User: A phenylalanine on a helix marks the site where a nanobody is modelled against a bacterial NIPSNAP domain-containing protein.

The target is MIYLHVTVKVQRGKMKEWTKIFEEKLLPAMNKHGQRLIGAWKTSVGPYDEVIDLYAFEDFTEFQKIREKLFNDPQIQEWLPKIYEITGPEESKILTPLGYGELTS

The starting binder is QVQLQESGGGSVQAGGSLRLSCVASGSTSSILFTDWYRQAPGKQRELVAGITSGGDIYYGDFVKGRFTISRDNAKNTVYLQMDSLKPEDTAVYYCAAQTNLRPLGSDIYWGHGTQVTVSS

Here is the predicted structure of the unmutated complex.
């Protein structure tokens, strides 16, 4: 199991618009191709206008296959320009479990 | 900008071996993944193997056990050792480099490809 950790800076005043687009347009396309959202958070204390998303993959092979499908998905391509318009810098990293600290739901 | 040059392709009898090389140049420090893909005529391009900037190695579902990917950082070169080759492995093999992790898009740089032909 590996995880994709994404930090997105949302432009001031655009948080409601971002969450609406994410939930209505991006997330359905991700679910269609098997990209599993583990959690999504807004930073309440710390850097403002920040969202953190965490996704899970079985391994790097699955990660690469799903990325290719998402990149070629017409709904993702349709909404990508609007996402770039309302967001700023983002940071992504892939995380491997240390063997302790299990996620709970 | 990243440029990729593959080499090591050719013709071999079934059961034989080949070693492919992919030399990267340009902004090589920005590379996060170096992957091998293959495409046979009339088929979709498929992942063969990859290696991350952190040294993690992964393989396509069909090639585990027969192929080995490795890297020489001093030469900016990624290798694909292909053993126990089958006629089904006949394809053009492409090296690819990815320089970002953005979930909604990525910059992928491709080499020209190298032909591998396996005779029965």
């Amino acid at each position: 199991m590996i995880y994709l950790h994404v930090t997105v800076k949302v432009q001031r005043g655009k948080m409601k618009e971002w969450t609406k687009i994410f939930e209505e347009k991006l997330l359905p396309a991700m679910n269609k191709h098997g990209q599993r959202l583990i959690g999504a958070w807004k930073t309440s204390v710390g850097p403002y206008d920040e969202v953190i998303d965490l996704y899970a993959f079985e391994d790097f092979t699955e990660f690469q296959k799903i990325r290719e499908k998402l990149f070629n998905d017409p709904q993702i391509q349709e909404w990508l320009p609007k996402i770039y318009e309302i967001t700023g810098p983002e940071e992504s990293k892939i995380l491997t479990p240390l063997g302790y600290g299990e996620l709970t739901s | 900008q990243v440029q990729l040059q593959e080499s090591g392709g050719g013709s071999v009898q079934a059961g034989g071996s080949l070693r492919l090389s992919c030399v990267a140049s340009g902004s090589t420090s920005s590379i996060l993944f170096t992957d091998w893909y293959r495409q046979a005529p009339g088929k979709q391009r498929e992942l063969v193997a990859g290696i991350t900037s952190g040294g993690d190695i992964y393989y396509g579902d069909f090639v585990k056990g027969r192929f080995t990917i490795s890297r020489d950082n001093a030469k900016n070169t990624v290798y694909l050792q292909m053993d126990s080759l089958k006629p089904e492995d006949t394809a053009v093999y492409y090296c690819a480099a990815q320089t970002n992790l953005r979930p909604l898009g990525s910059d992928i740089y491709w080499g020209h490809g190298t032909q591998v032909t396996v005779s029965s």

How do they meet?

Expert: That residue, target Phe60, lies against the binder's CDR1 and CDR2 loops, while CDR3 reaches between the target's helices and strands. Numbering is sequential along each chain, with no antibody scheme. Every structure and every effect of a change here is computed, not measured.

User: Does predicted binding survive changing binder Phe33 to Ile?

Expert: No, it weakens sharply. In CDR1, Phe33 rests against target Phe60 and Phe63, whereas Ile only grazes target Phe63 and Gln64. A short, branched side chain probably cannot span both rings.

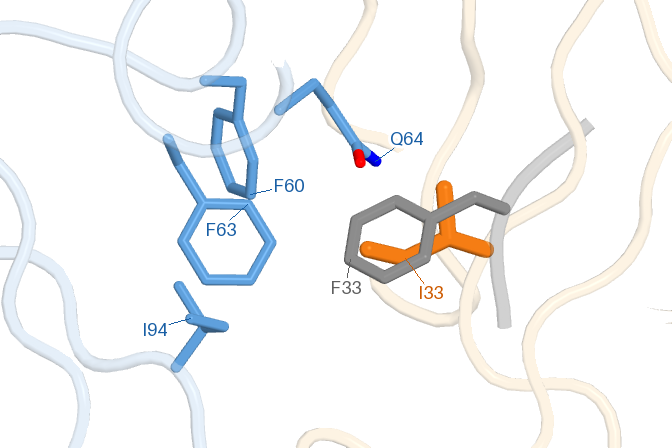
Binder Phe33 (gray) to Ile (orange), with target Phe60, Phe63, Gln64 and Ile94 in blue. Throughout, dashed lines are the polar contacts of just the one model drawn; some don't hold up in repeat predictions, and the text doesn't count them.

User: Is the design with binder Phe33 to Met stronger or weaker than the parent sequence?

Expert: Weaker, in the prediction. Met reaches target Phe60, Phe63 and Gln64, and binder Asp35 gains a hydrogen bond to that glutamine. Even so, a flexible chain seems a poorer fit than a flat ring.

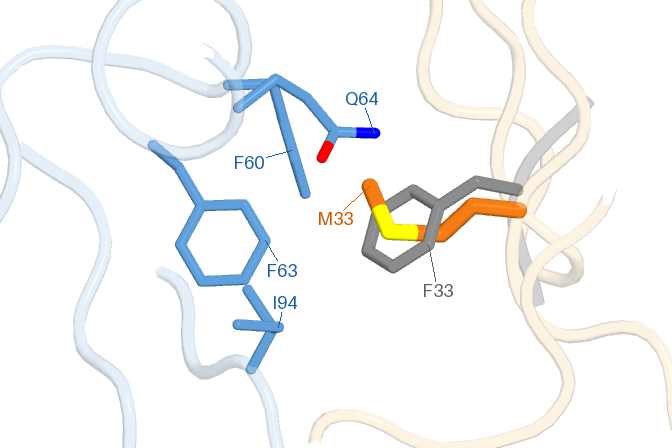
Binder Phe33 to Met, with target Phe60, Phe63 and Gln64.

User: Would you expect Leu104 to Lys to help the binder engage?

Expert: No, predicted engagement seems unaffected, so Leu stays. This CDR3 residue trades target Leu26, Ile76 and Leu80 for Tyr84. Binder Arg102 loses its backbone hydrogen bond to target Arg67, but binder Pro103 gains contact with target Phe71 and Leu80, perhaps compensating.

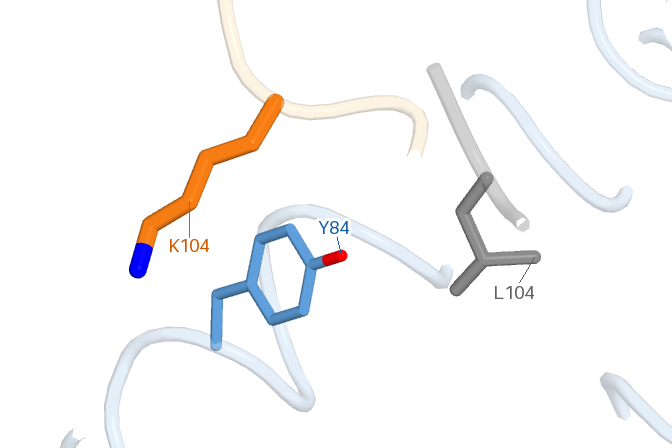
Binder Leu104 to Lys, with target Tyr84 and the old binder overlaid on the new pose.

User: Is binding lower or higher after changing binder Gly105 to Ala?

Expert: It is predicted to be higher, and Ala105 joins the parent sequence. Gly brushes target Arg67 and Phe71; Ala brushes target Phe71, Leu80 and Tyr84. Such faint contacts do not explain the gain, though Ala may stiffen CDR3.

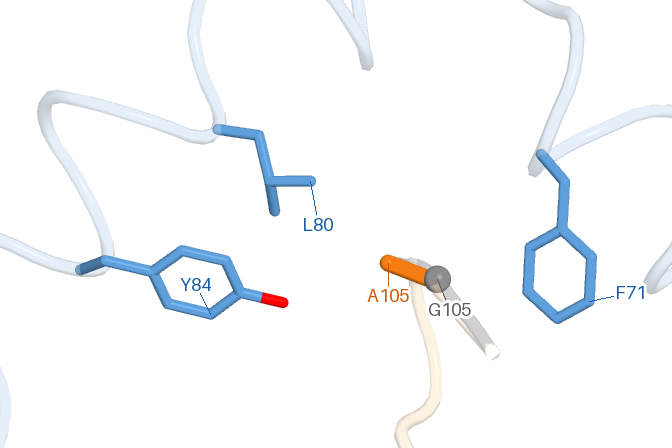
Binder Gly105 to Ala, with target Phe71, Leu80 and Tyr84.

User: Is binder Leu101 to Glu tolerated without loss of affinity?

Expert: No, much of the predicted affinity is lost. This CDR3 leucine lies against target Phe63, Ser92, Lys93 and Ile94, with a backbone hydrogen bond to Ser92. Glu retains only a glancing contact with that serine, suggesting the patch suits a nonpolar side chain better than a carboxylate.

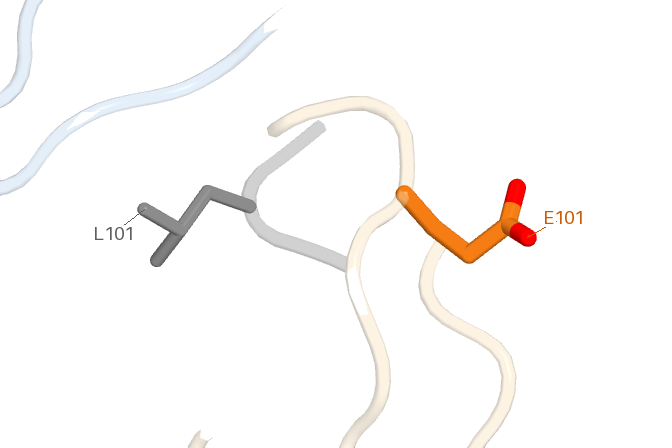
Binder Leu101 to Glu, with the old binder overlaid on the new pose and no target residue near enough to draw.

User: Does binding come through intact when binder Phe33 changes to His?

Expert: No, predicted binding drops steeply. Phe sits against target Phe60 and Phe63, but the His design cannot be placed reliably, so its contacts offer no explanation.

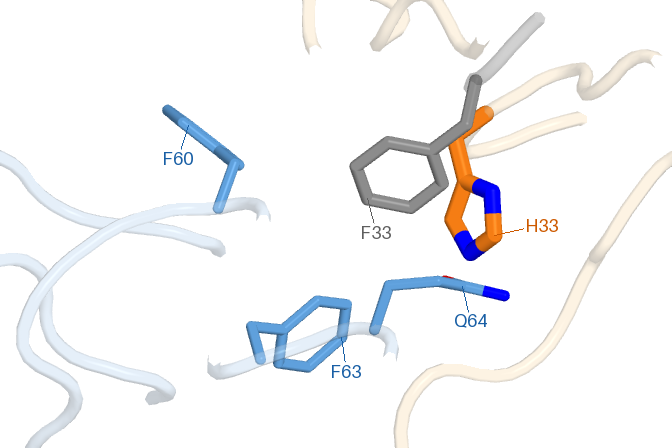
Binder Phe33 to His, with target Phe60, Phe63 and Gln64.

User: Does Pro103 to Glu make a stronger or weaker binder than the parent sequence?

Expert: A stronger one, as modelled, and the change is kept. Pro touches target Val6. Glu keeps that contact, reaches target Asp53 and hydrogen-bonds to target Tyr55, while its backbone bonds to target Arg67 and Glu90.

There are costs: Glu lies near the like charge of target Asp53, binder Gln98 and Asn100 lose hydrogen bonds to target Arg67, and binder Leu101 leaves target Lys93. The new polar contacts apparently outweigh them.

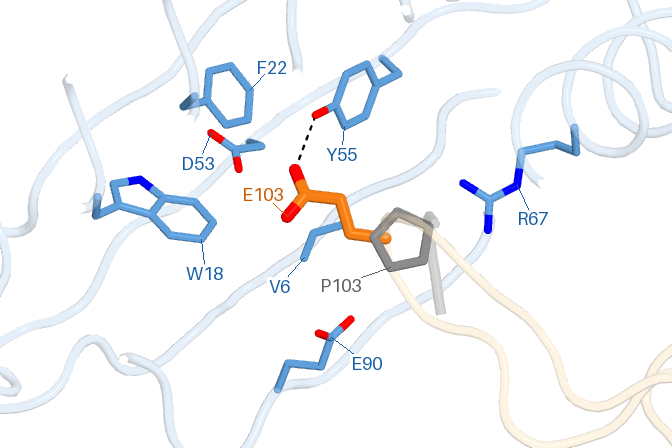
Binder Pro103 to Glu, with target Val6, Asp53, Tyr55, Arg67 and Glu90.

User: Would you expect binder Tyr58 to Arg to help?

Expert: No, it is expected to hinder engagement badly. In CDR2, Tyr58 leans on target Phe60 and Gln64 and hydrogen-bonds to the latter; Arg keeps only Phe60. Binder Asp56, Tyr59 and Asp61 also lose their respective links to target Phe60, Thr61 and Lys65, suggesting that this whole stretch loosens.

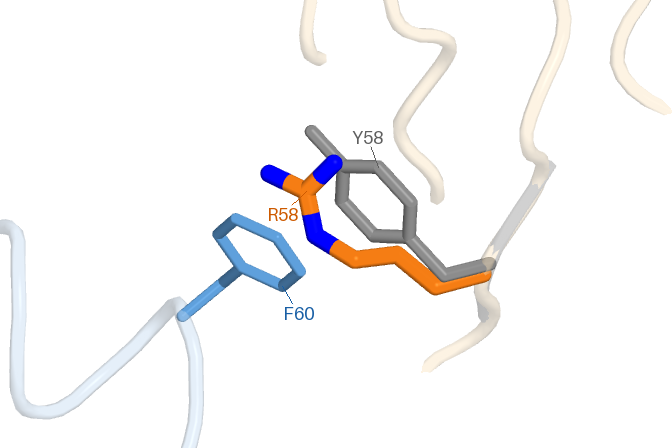
Binder Tyr58 to Arg, with target Phe60 and the old binder overlaid on the new pose.

User: Is binding lower or higher with binder Leu104 to Asn?

Expert: Far lower, by prediction. Leu nestles among target Leu26, Ile76 and Leu80, while Asn merely skims target Phe71, Gln77, Leu80 and Tyr84. Despite some gains elsewhere, binder Arg102 slips off target Glu90, and binder Glu103 off target Val6. Asn may lack the hydrocarbon surface that both Leu and Lys offer.

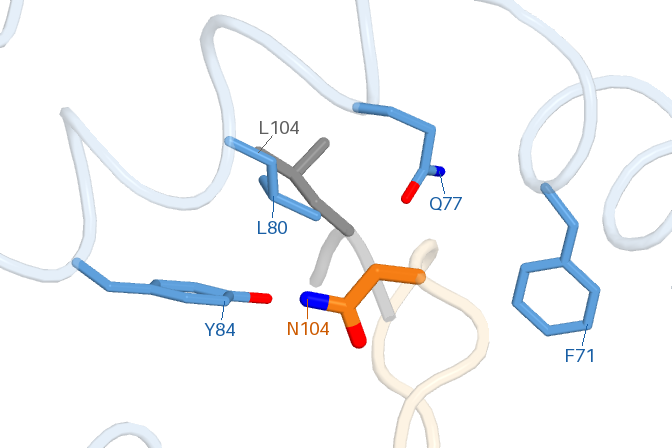
Binder Leu104 to Asn, with target Phe71, Gln77, Leu80 and Tyr84, the old binder overlaid on the new pose.

User: Does the binder tolerate Arg102 to Met?

Expert: Yes, with computed affinity about unchanged, and the parent sequence keeps Arg. Both residues touch target Glu90 and bond through the backbone to target Arg67, which may be why the charge seems dispensable. Met adds contact with target Tyr84 to no evident benefit.

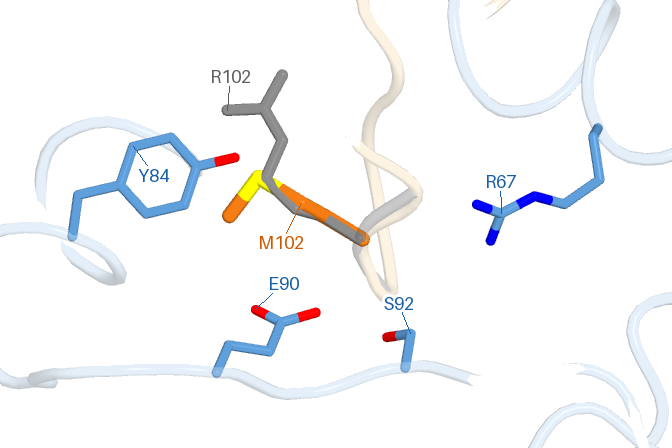
Binder Arg102 to Met, with target Arg67, Tyr84, Glu90 and Ser92.

User: Does binding survive binder Ser106 to Glu intact?

Expert: No, modelled binding weakens greatly. Ser sits against target Phe71, which Glu hardly reaches. Binder Leu101 regains target Lys93, but binder Arg102 and Glu103 lose their packing against target Glu90 and Val6, respectively. A larger, charged residue beside that ring may unsettle CDR3.

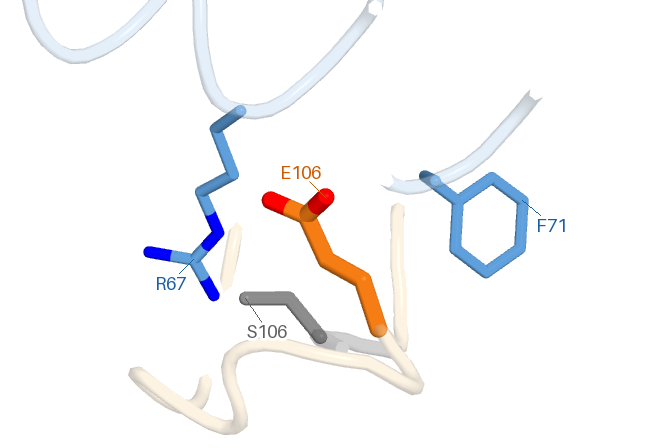
Binder Ser106 to Glu, with target Arg67 and Phe71.

User: Is the binder stronger or weaker with Phe33 to Arg?

Expert: It is predicted to be much weaker. No dependable placement emerges, so it is only an inference that a charge sits poorly where Phe meets target Phe60 and Phe63.

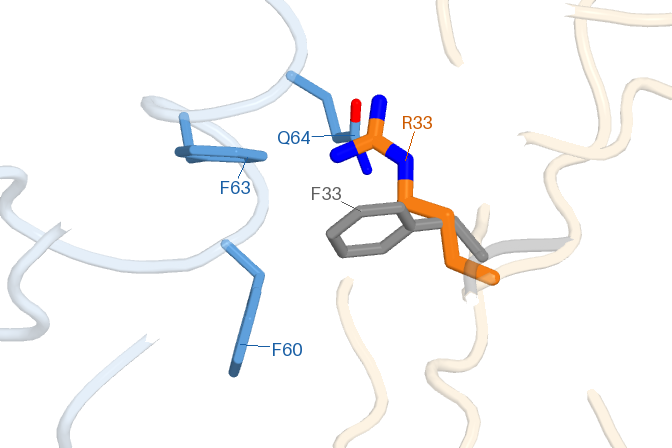
Binder Phe33 to Arg, overlaid on the earlier design's pose, with target Phe60, Phe63 and Gln64.

User: Should Tyr58 to Leu help the binder engage?

Expert: No, predicted engagement suffers severely. Leu retains target Phe60 but lacks tyrosine's packing and hydrogen bond with target Gln64, and binder Ile108 leaves target Phe71. As with Arg, touching the phenylalanine alone appears insufficient.

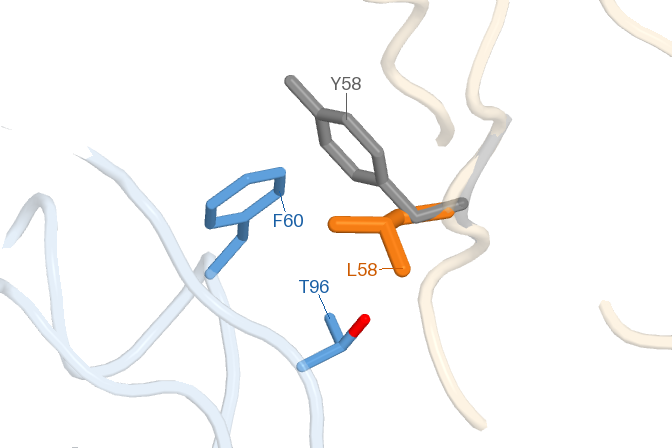
Binder Tyr58 to Leu, with target Phe60 and Thr96, the old binder overlaid on the new pose.

User: Is binding lower or higher after binder Tyr59 to Gln?

Expert: Neither; it is predicted to be essentially the same, and Tyr stays. Either residue bonds to target Thr61 through its backbone, so this CDR2 side chain probably matters little.

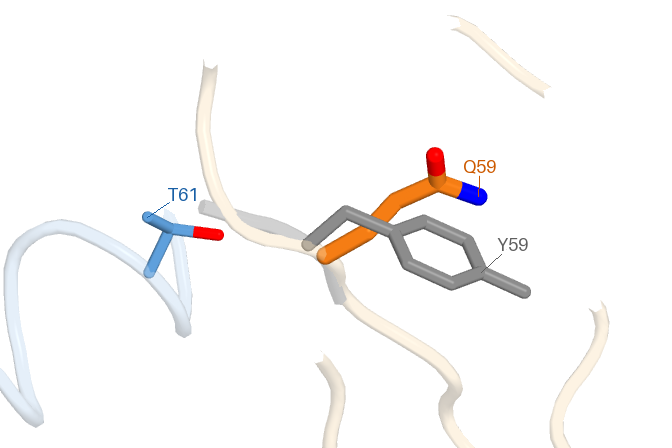
Binder Tyr59 to Gln, with target Thr61.

User: Is Phe33 to His tolerated now that the binder carries Glu103?

Expert: No, predicted affinity again falls heavily. His gives up target Phe60 and Phe63 and only grazes target Gln64. That glutamine gains a hydrogen bond from binder Asp35 but loses the one from binder Tyr58. A smaller, more polar ring seems no substitute for Phe.

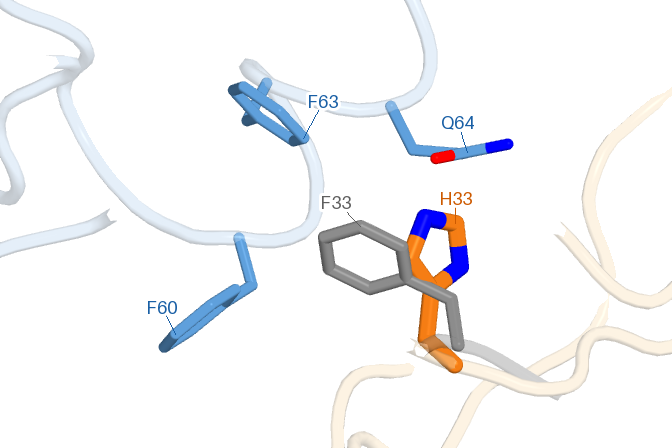
Binder Phe33 to His, with target Phe60, Phe63 and Gln64.

User: Does binding hold up when binder Leu104 changes to Phe?

Expert: Yes, predicted binding improves, and Phe104 enters the parent sequence. The ring keeps target Leu26, Ile76 and Leu80 and adds target Phe22 and Met30, probably filling this hydrophobic pocket more completely. Binder Leu101 also regains target Lys93.

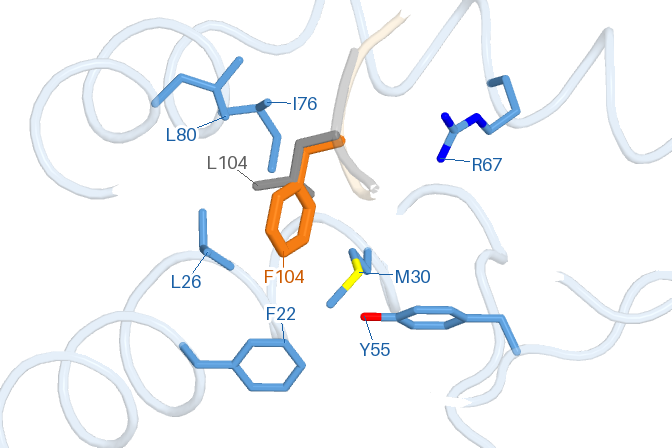
Binder Leu104 to Phe, with target Phe22, Leu26, Met30, Ile76 and Leu80.

User: Is the design with binder Phe33 to Thr stronger or weaker than the parent sequence?

Expert: Far weaker, as computed. Phe now contacts target Phe60, Phe63 and Gln64, while Thr scarcely meets the glutamine. Binder Leu101 trades contact with target Lys93 for a backbone bond to target Ser92. Thr is probably too small and polar for the aromatic patch.

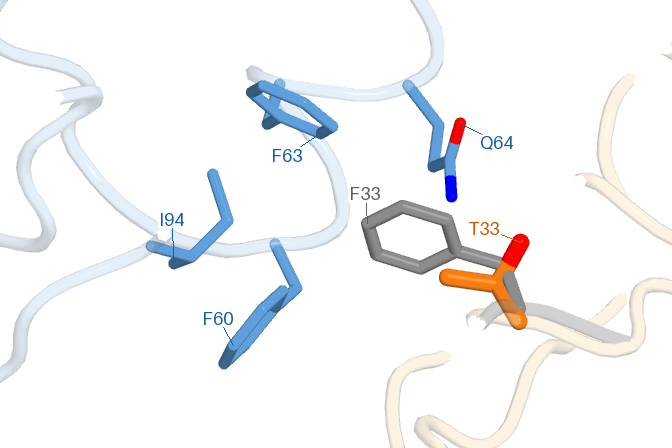
Binder Phe33 to Thr, with target Phe60, Phe63, Gln64 and Ile94.

User: Which design is best overall?

Expert: The binder combining Gly105 to Ala, Pro103 to Glu and Leu104 to Phe. It has a confidently modelled interface and is predicted to bind far better than the start.

Its sequence is QVQLQESGGGSVQAGGSLRLSCVASGSTSSILFTDWYRQAPGKQRELVAGITSGGDIYYGDFVKGRFTISRDNAKNTVYLQMDSLKPEDTAVYYCAAQTNLREFASDIYWGHGTQVTVSS

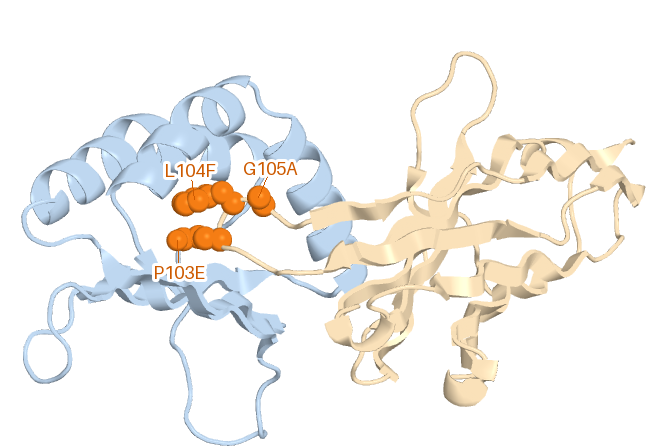
The final complex, with the target pale blue, the binder pale orange and side chains that differ from the start as orange spheres.

User: What does this target want from a binder?

Expert: Around target Phe60, Phe63 and Gln64, the predictions favor two aromatic binder residues: Phe33 for broad nonpolar contact, and Tyr58 for packing plus a hydrogen bond.

In CDR3, they favor nonpolar Leu101 against the target strand bearing Ile94, Glu103 hydrogen-bonding to target Tyr55, and bulky Phe104 in the pocket by target Phe22 and Met30, followed by small Ala105 and Ser106. Binder positions 59 and 102, which bond through the backbone, look more forgiving, though each has only one substitution as evidence.

The predictions argue against replacing binder Phe33 or Tyr58, even with the aliphatic residues tried, against short, polar Asn at binder position 104, and against Glu at binder positions 101 and 106.